Mutations in a minibinder against a histidine kinase domain

The starting design was a 63-residue minibinder that laid its second and third helices against a helical face of its target, a signal transduction histidine kinase dimerisation/phosphoacceptor domain-containing protein from Verrucomicrobiota.

Target: MSKSRSPKIRLRLPTDTEALRTLRHDLRTPINPVLGYCELILEESGEAAPPALVAGIRELHAAGRQMLQLTNEVFSEQPSALRELSLPALRREFRVPAEVAARLCPELERQAIAAALPVAAQDLRRISIAAGRWLERVEEWMGEAEEAPKPKLQNPKKSQVPSSKTTRTPGAGAGS

Starting design: QLTIQEFAEAALEAFPPFDVEEFLDYMFEEIDEAEPPAPPEDAEELRSRFTKIVLRLARAAFP

Computed backbone of the complex, before any changes:
């Protein structure tokens, strides 16, 4: 991609700082279980986990860190070389860690079952679901940037509505 | 509500059905809006610790 290629096959970020923050948070949310469950498996399995399983979980954790780094770098107010990529190239970058997780999780689940570690096996299924959700959200957002056939309608009066700005729990009623 | 553990336990009791992602998202919004902002190193550590507490509780409640 480079030169006098014309317009547009690049990521367009929201111009509003709050909208960008919200987008980044929405894309980061499924990464937290990926990282967290990896860490729990390593901490809780201890000596029972075979070395191959431990190494695989560490590789999976590194993929989760890559997901986080990509999300933070691309959807940041700060400039990033990644944002200079064409949209197809950027999609490829995001798919790399997601594909690592998709390949590793089933194999590591089988290893955990074979080692009689059913909690770890279940956590690996949860990791697989969360990593899949991350890629789905990223690809949905990039699909909109790729020019949806129907323009997304923008309601001009929504700016006065969001009660999510209240510091109370948004719909839970937990008393916090 | 004295500790992060106790807070997460109370929220799990008060919020059936429990959505782990929404709960984590809500809690991290508070970290991001803190005044003064936590240093990035401390904020990342807090996120990791809090996430693990919540995931343990969610595992127990929704096996």
């Amino acid at each position: 991609m480079s030169k006098s290629r014309s317009p547009k096959i690049r990521l367009r970020l929201p111009t509003d700082t709050e909208a960008l923050r919200t987008l980044r948070h929405d894309l980061r949310t499924p990464i937290n279980p990926v990282l967290g469950y990896c860490e729990l498996i390593l901490e809780e399995s201890g000596e029972a986990a075979p070395p191959a399983l431990v190494a695989g979980i560490r590789e999976l954790h590194a993929a989760g860190r890559q997901m986080l780094q990509l999300t933070n770098e691309v959807f940041s107010e700060q400039p990033s070389a990644l944002r200079e990529l064409s949209l197809p190239a950027l999609r490829r970058e995001f798919r790399v860690p997601a594909e690592v997780a998709a390949r590793l999780c089933p194999e590591l689940e089988r290893q955990a079952i074979a080692a009689a570690l059913p909690v770890a096996a279940q956590d690996l299924r949860r990791i697989s679901i969360a990593a899949g959700r991350w890629l789905e959200r990223v690809e949905e957002w990039m699909g909109e940037a790729e020019e949806a056939p129907k323009p997304k309608l923008q309601n001009p009066k929504k700016s006065q509505v969001p009660s999510s700005k209240t510091t109370r729990t948004p719909g839970a009623g937990a008393g916090s | 509500q004295l500790t992060i553990q106790e807070f997460a336990e109370a929220a799990l009791e008060a919020f059936p059905p429990f959505d782990v992602e929404e709960f984590l998202d809500y809690m991290f919004e508070e970290i991001d809006e803190a005044e003064p902002p936590a240093p990035p190193e401390d904020a990342e550590e807090l996120r990791s610790r809090f996430t693990k507490i919540v995931l343990r509780l969610a595992r127990a409640a929704f096996p």

All structures and binding effects described here were inferred by computation, not observed in experiments.

On the binder's second helix, Glu21 formed salt bridges with target Arg133 and Arg137, Phe28 rested on target Asn32, and Asp32 engaged target His25 and Arg28. On the third, Leu55 lay against target Gly36 and Tyr37, while Lys52, Arg56 and Arg59 paired with the target's acidic Glu39, Glu43, Glu44 and Asp123. Each candidate was made from, and compared with, the incumbent, the best design so far.

The first candidate carried F7I, F15S and L55N, and its predicted binding was greatly reduced. No reliable pose emerged. Of the mutated binder residues, only Leu55 had steadily touched the target, and polar asparagine plausibly suited its site poorly, although losing two phenylalanines might also have disturbed the fold.

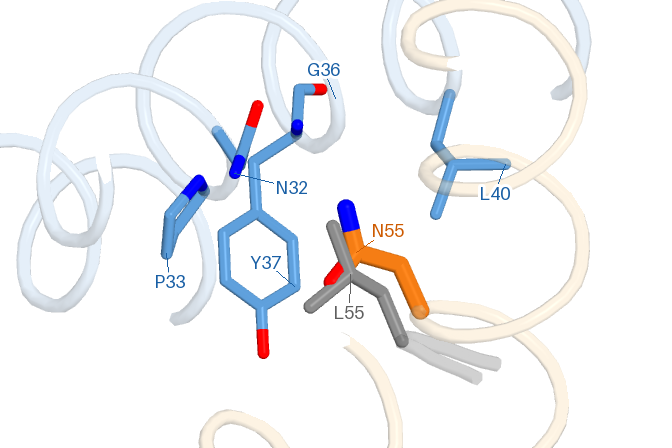
L55N on the incumbent's pose near target Gly36 and Tyr37, with the old side chain gray, the new orange and target residues blue. Dashes in these pictures mark polar contacts in a single prediction; the discussion ignores those that don't recur across predictions.

With F18P, V20E and E29D, predicted binding improved, and this candidate became the incumbent. In the second helix, the new Glu20 hydrogen-bonded to target Tyr37, which valine could not do; binder positions 18 and 29 made no steady contact. The pose shifted, pairing binder Asp25 with target Arg137 and bringing Leu55 onto target Pro33. No single mutation could be credited.

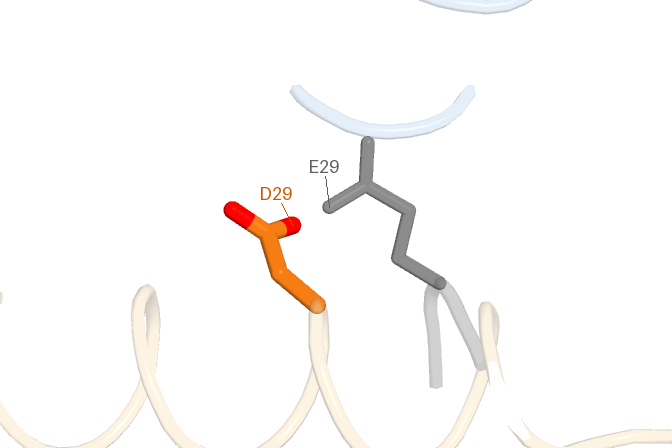
E29D, with no target residue close enough to draw.

The pair L24S and L55G gave a much lower predicted affinity. Docking became uncertain. Both binder leucines had touched target Pro33, and Leu55 also covered Gly36, Tyr37 and Leu40, so the small replacements probably left this nonpolar patch bare.

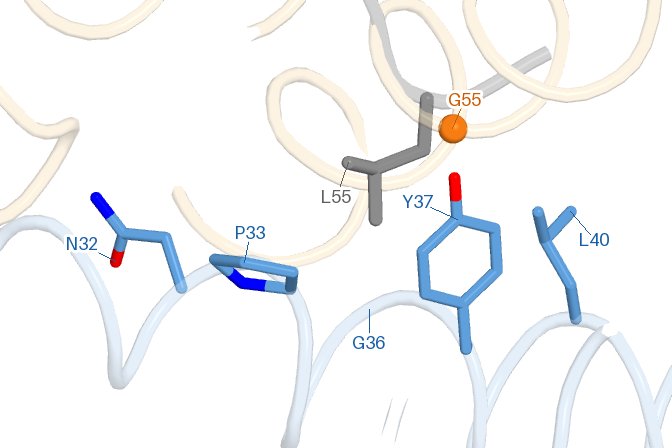
L55G near target Pro33, Gly36, Tyr37 and Leu40.

E21W and F28L, both in the second helix, were together expected to enhance affinity, and both were carried forward. Binder Trp21 gave up the glutamate's salt bridge to target Arg133 but spread across Pro33, Arg126, Ile129, Ala130 and Arg133. A broad indole ring can cover both aliphatic residues and the hydrocarbon stems of arginines. Binder Leu28 sat on target Pro33, where phenylalanine had touched Asn32, and binder Asp29 and Glu33 gained contact with target His25.

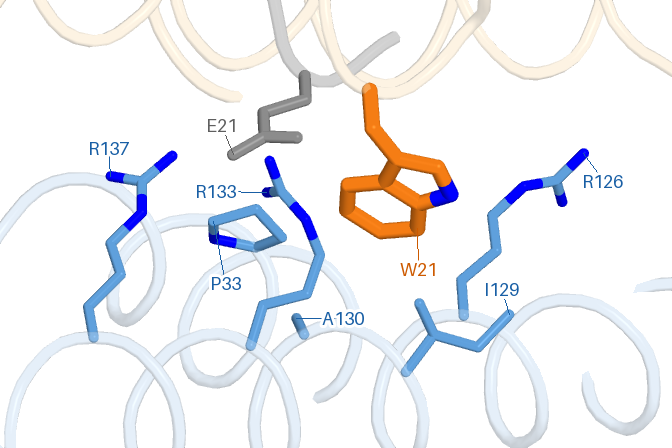
E21W among target Pro33, Arg126, Ile129, Ala130 and Arg133.

A candidate combining Q1M, L28F and P37G was inferior by the score. The restored Phe28 lay on target Thr29 and Asn32 instead of Pro33, and binder Glu33 lost His25. Leucine seemed the better fit, though the two loop mutations, away from the target, might have contributed.

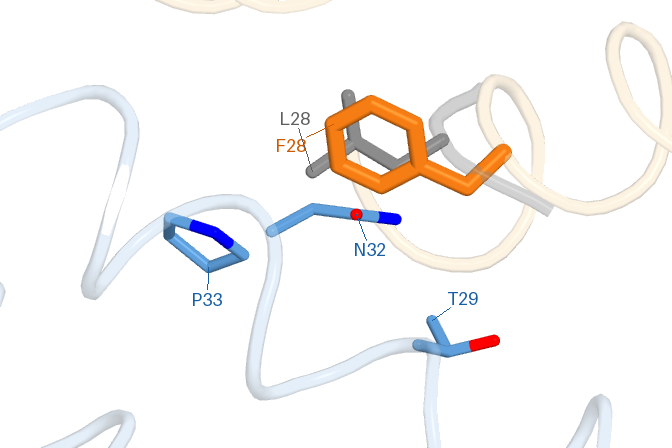
L28F beside target Thr29, Asn32 and Pro33.

Predicted affinity was far lower with E13D, W21E and I31M. Binder Glu21 recovered its salt bridge with target Arg133 but lacked the tryptophan's broad packing. Since Asp13 made no steady contact and Met31 only grazed target Asn32, burial at position 21 appeared to be worth more than a charge pair.

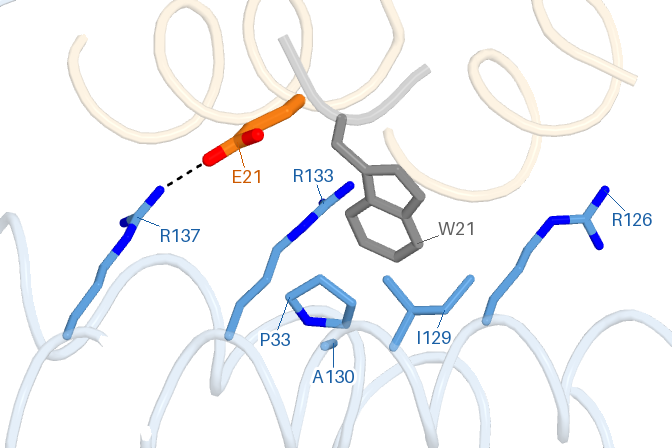
W21E near target Pro33, Ile129, Ala130 and Arg133.

Y26A with P37G reduced predicted binding. Neither binder position, one in the second helix and one in the following loop, steadily touched the target, so the contacts did not explain the loss.

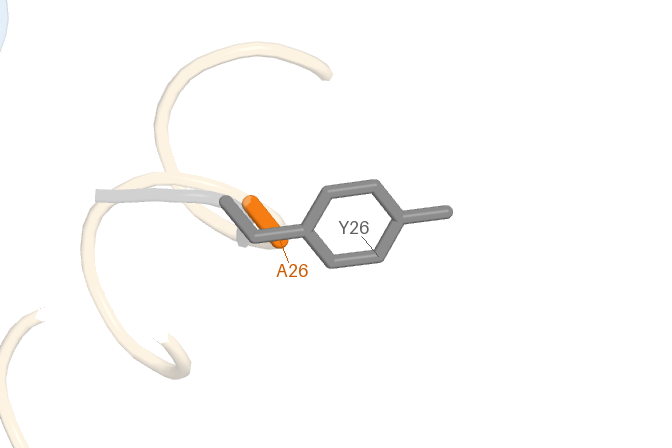
Y26A, with no target residue within drawing range.

Introducing W21Q and D32S made the design markedly inferior by the score. Binder Gln21 kept only target Arg133 from the tryptophan's site. Ser32 still touched target His25 but lost the aspartate's hydrogen bond to it and the salt bridge with target Arg28. Either loss could have mattered.

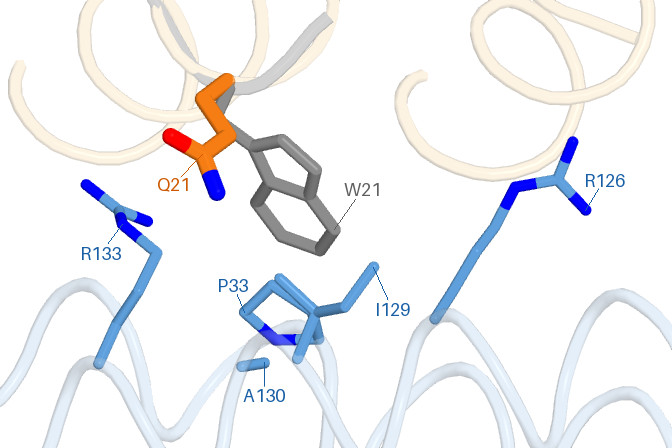
W21Q facing target Pro33, Arg126, Ile129, Ala130 and Arg133.

The mutations D32K, K52M and P63L were expected to reduce affinity sharply. Binder Lys32 put a positive charge where aspartate had paired with target Arg28, and only brushed His25. Met52 preserved the packing on target Glu39 and Leu40 but not the salt bridges to Glu39 and Glu43, suggesting that shape alone was insufficient. The terminal Leu63, like the proline before it, was peripheral.

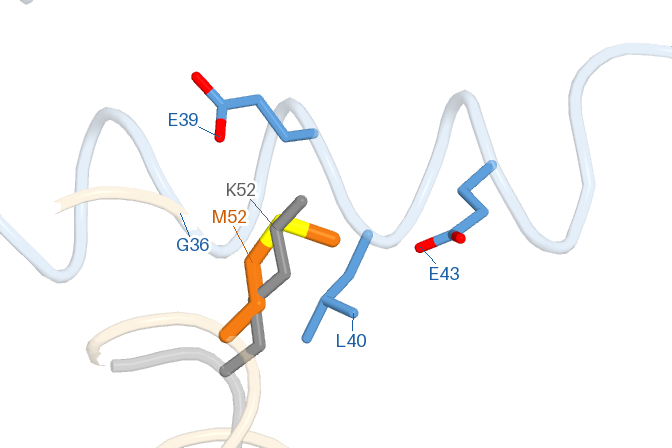
K52M near target Glu39, Leu40 and Glu43.

P17F and D19T, in the loop before the second helix, left predicted binding essentially unchanged, and the incumbent stayed. Binder Phe17 reached target Val161, but the pose shifted, and binder Glu33 and Phe62 lost contacts with target His25 and Arg126, respectively. Gains and losses may have cancelled.

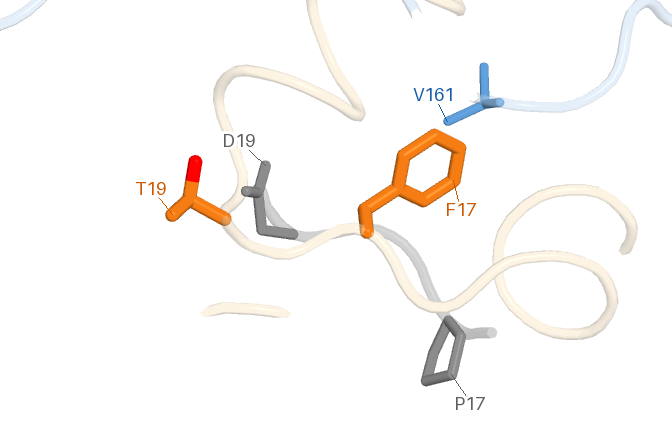
P17F and D19T near target Val161, with the old binder laid onto the new pose.

K52E, L55I and R59A, all in the third helix, greatly lowered predicted affinity. The binder could not be placed with confidence. Glu52 would have faced like charges in target Glu39 and Glu43, Ala59 could not replace the arginine's salt bridges to target Glu44 and Asp123, and Ile55 changed the shape presented to the nonpolar patch.

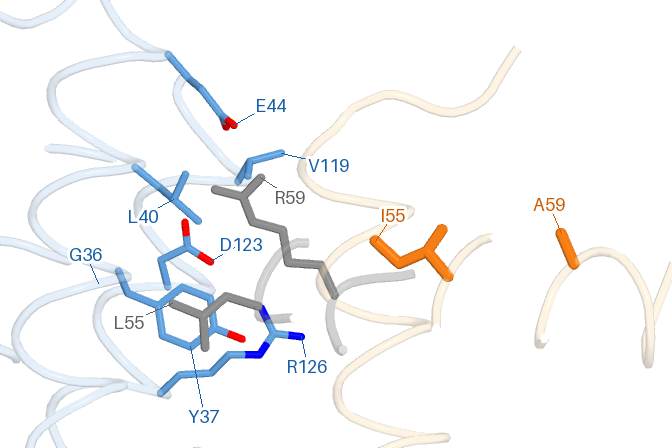
L55I and R59A on the incumbent's pose, near target Tyr37, Leu40, Glu44 and Asp123.

For D25W, E33D and L55R, predicted binding was much reduced. No dependable complex resulted. Binder Trp25 removed the acid that had paired with target Arg133 and Arg137, Asp33 shortened the side chain touching target His25, and Arg55 brought a charge to a largely nonpolar site.

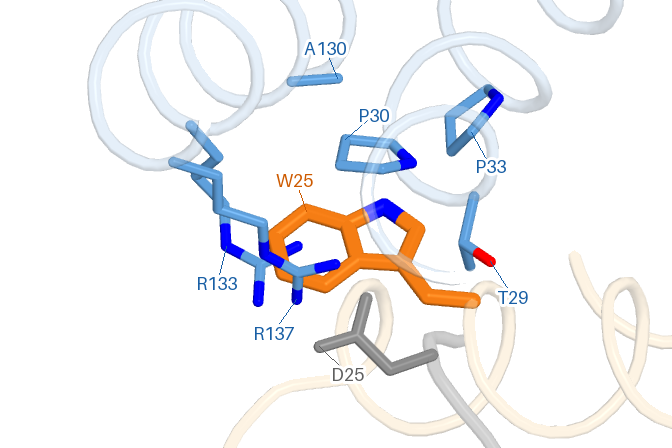
D25W on the incumbent's pose, near target Arg133 and Arg137.

The candidate bearing E33T, L55V and R59L ranked far below the incumbent by the score. Its pose was unresolved. Binder Val55 remained hydrophobic but was shorter and branched nearer the backbone, Leu59 had no charge for the target's acids, and Thr33 may have fallen short of target His25.

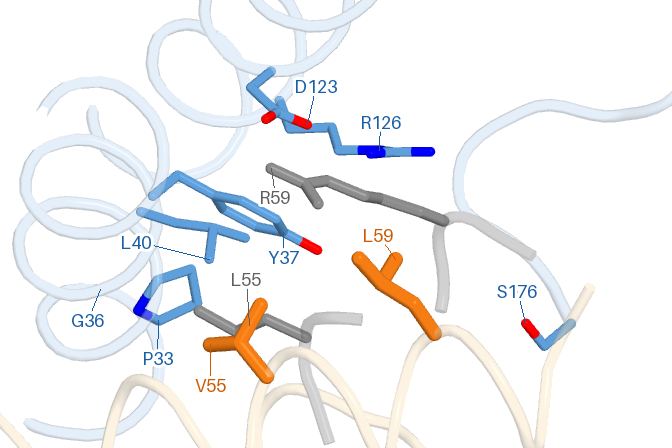
R59L and L55V near target Tyr37, Leu40 and Asp123.

A large drop in predicted affinity followed E20D, E33D and R59M. The binder found no trustworthy placement, although Leu55 was intact. Glu20, which in this incumbent paired with target Arg126, and Glu33 were both shortened, while Met59 kept much of arginine's length without its charge. Reach and charge may both have counted.

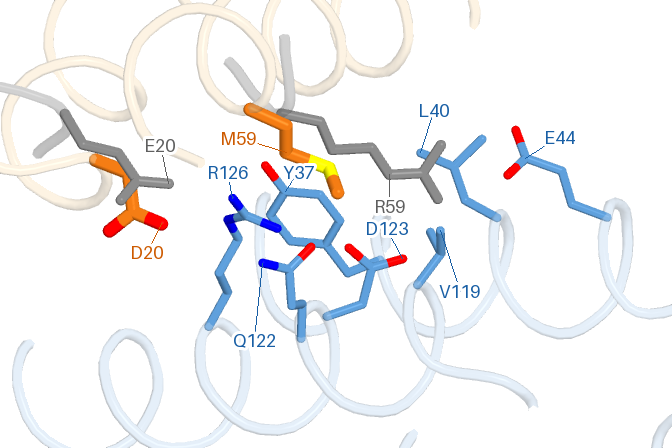
R59M and E20D on the incumbent's pose, near target Glu44, Asp123 and Arg126.

D29Y, L55Q and R59Q were expected to reduce affinity severely. The docking was again unreliable. Binder Asp29 had hydrogen-bonded to target His25 and Thr29, despite the nearby like charge of target Asp26, and tyrosine was much bulkier. The glutamines offered neither the nonpolar tip of Leu55 nor the charge of Arg59.

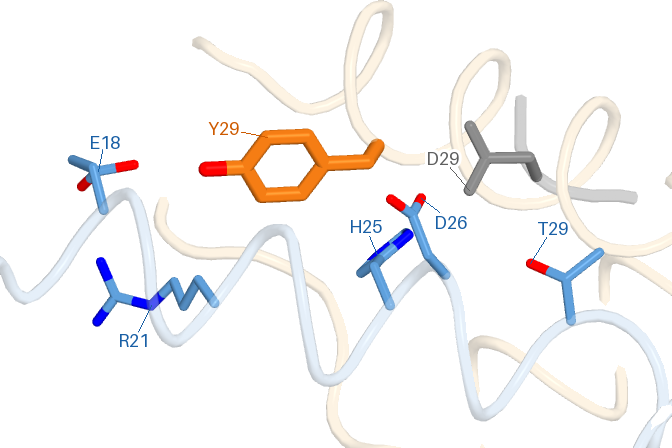
D29Y on the incumbent's pose, near target His25, Asp26 and Thr29.

With E33Q and A58G, predicted affinity was lower. Binder Gln33, though similar in size to glutamate, no longer held target His25, hinting that the charge helped. Gly58 lost the alanine's faint contact with target Tyr37 and Arg126 and may have loosened the third helix.

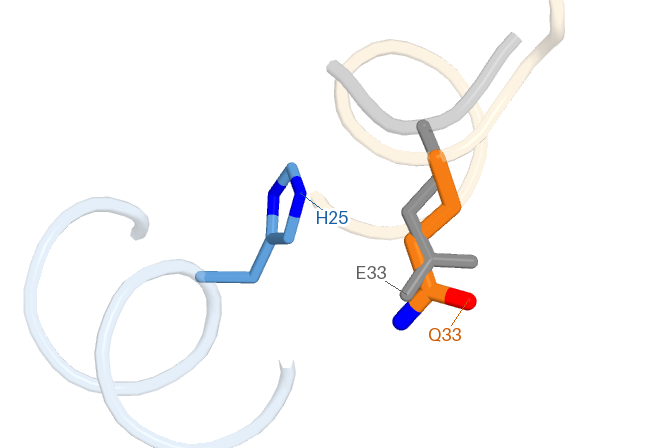
E33Q beside target His25.

The combination L28Y, K52N and R56N was far inferior by the score. In a shifted pose, binder Tyr28 lay on target Thr29 and Asn32, as phenylalanine had, and missed Pro33. The short, neutral asparagines only skimmed target Leu40 and the glutamates, leaving the salt bridges of binder positions 52 and 56 unmade.

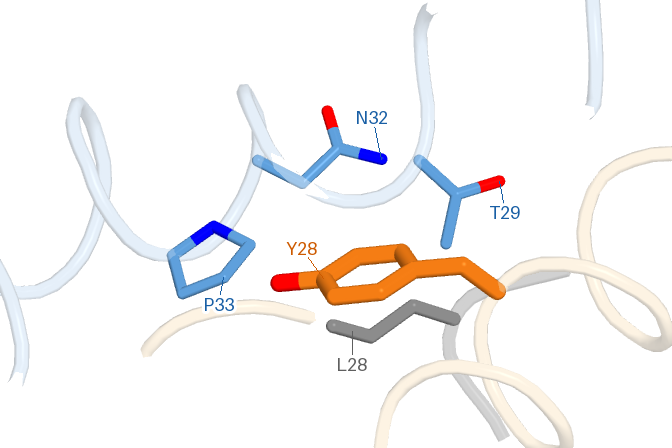
L28Y near target Thr29, Asn32 and Pro33, with the old binder laid onto the new pose.

E20I and E33A reduced predicted binding considerably. The binder lost its salt bridge to target Arg126 and its position 33 contact with His25. The pose moved, and Trp21 came away from target Arg126, Ile129 and Ala130, suggesting that one or both glutamates had helped keep the ring seated.

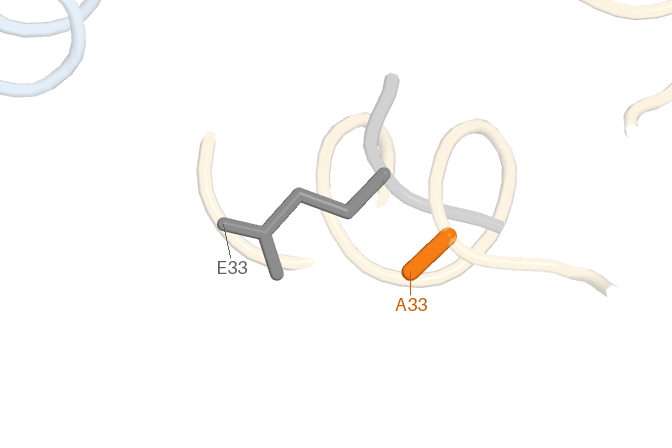
E33A, with the old binder laid onto the new pose and no target residue near enough to draw.

Pairing E33S with A58F gave a much lower predicted affinity. Binder Ser33 lost target His25, and Phe58, for all its bulk, only grazed target Tyr37. The binder shifted, breaking Asp25's salt bridges with target Arg133 and Arg137. Which mutation caused the movement was unclear.

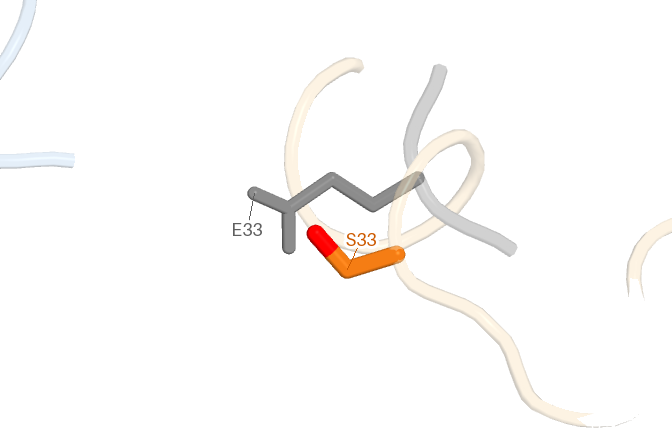
E33S, with the old binder laid onto the new pose and no target residue in range.

The best design overall carried F18P, V20E, E21W, F28L and E29D. It had a confidently modelled interface and was far superior to the start by the score.

Final design: QLTIQEFAEAALEAFPPPDEWEFLDYMLDEIDEAEPPAPPEDAEELRSRFTKIVLRLARAAFP

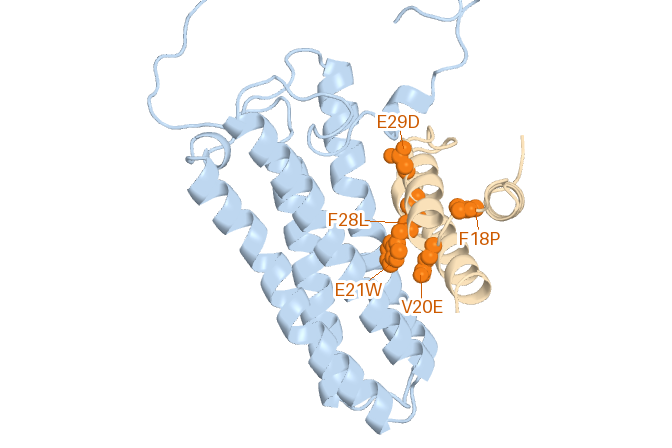
The final complex, with the target pale blue, the binder pale orange and mutated side chains as orange spheres.

Because mutations always came in groups, the preferences at individual positions remained inferences. The predictions favored a nonpolar centre: tryptophan at binder position 21 across target Pro33, Ile129, Ala130 and the neighboring arginines, leucine at 28 on Pro33, and leucine at 55 over Pro33, Gly36, Tyr37 and Leu40. Around it they favored matched charges. The binder's second helix offered Glu20 to target Arg126, Asp25 to Arg133 and Arg137, and Asp29, Asp32 and Glu33 to the region around His25 and Arg28. Its third helix offered the long, basic Lys52, Arg56 and Arg59 to target Glu39, Glu43, Glu44 and Asp123.

The predictions disfavored polar residues at binder position 21, aromatic rings at 28, and shortening, neutralizing or reversing the charged contacts on either side. Every candidate that replaced Leu55 or Arg59 lacked a reliable pose, even when the substitute was chemically similar.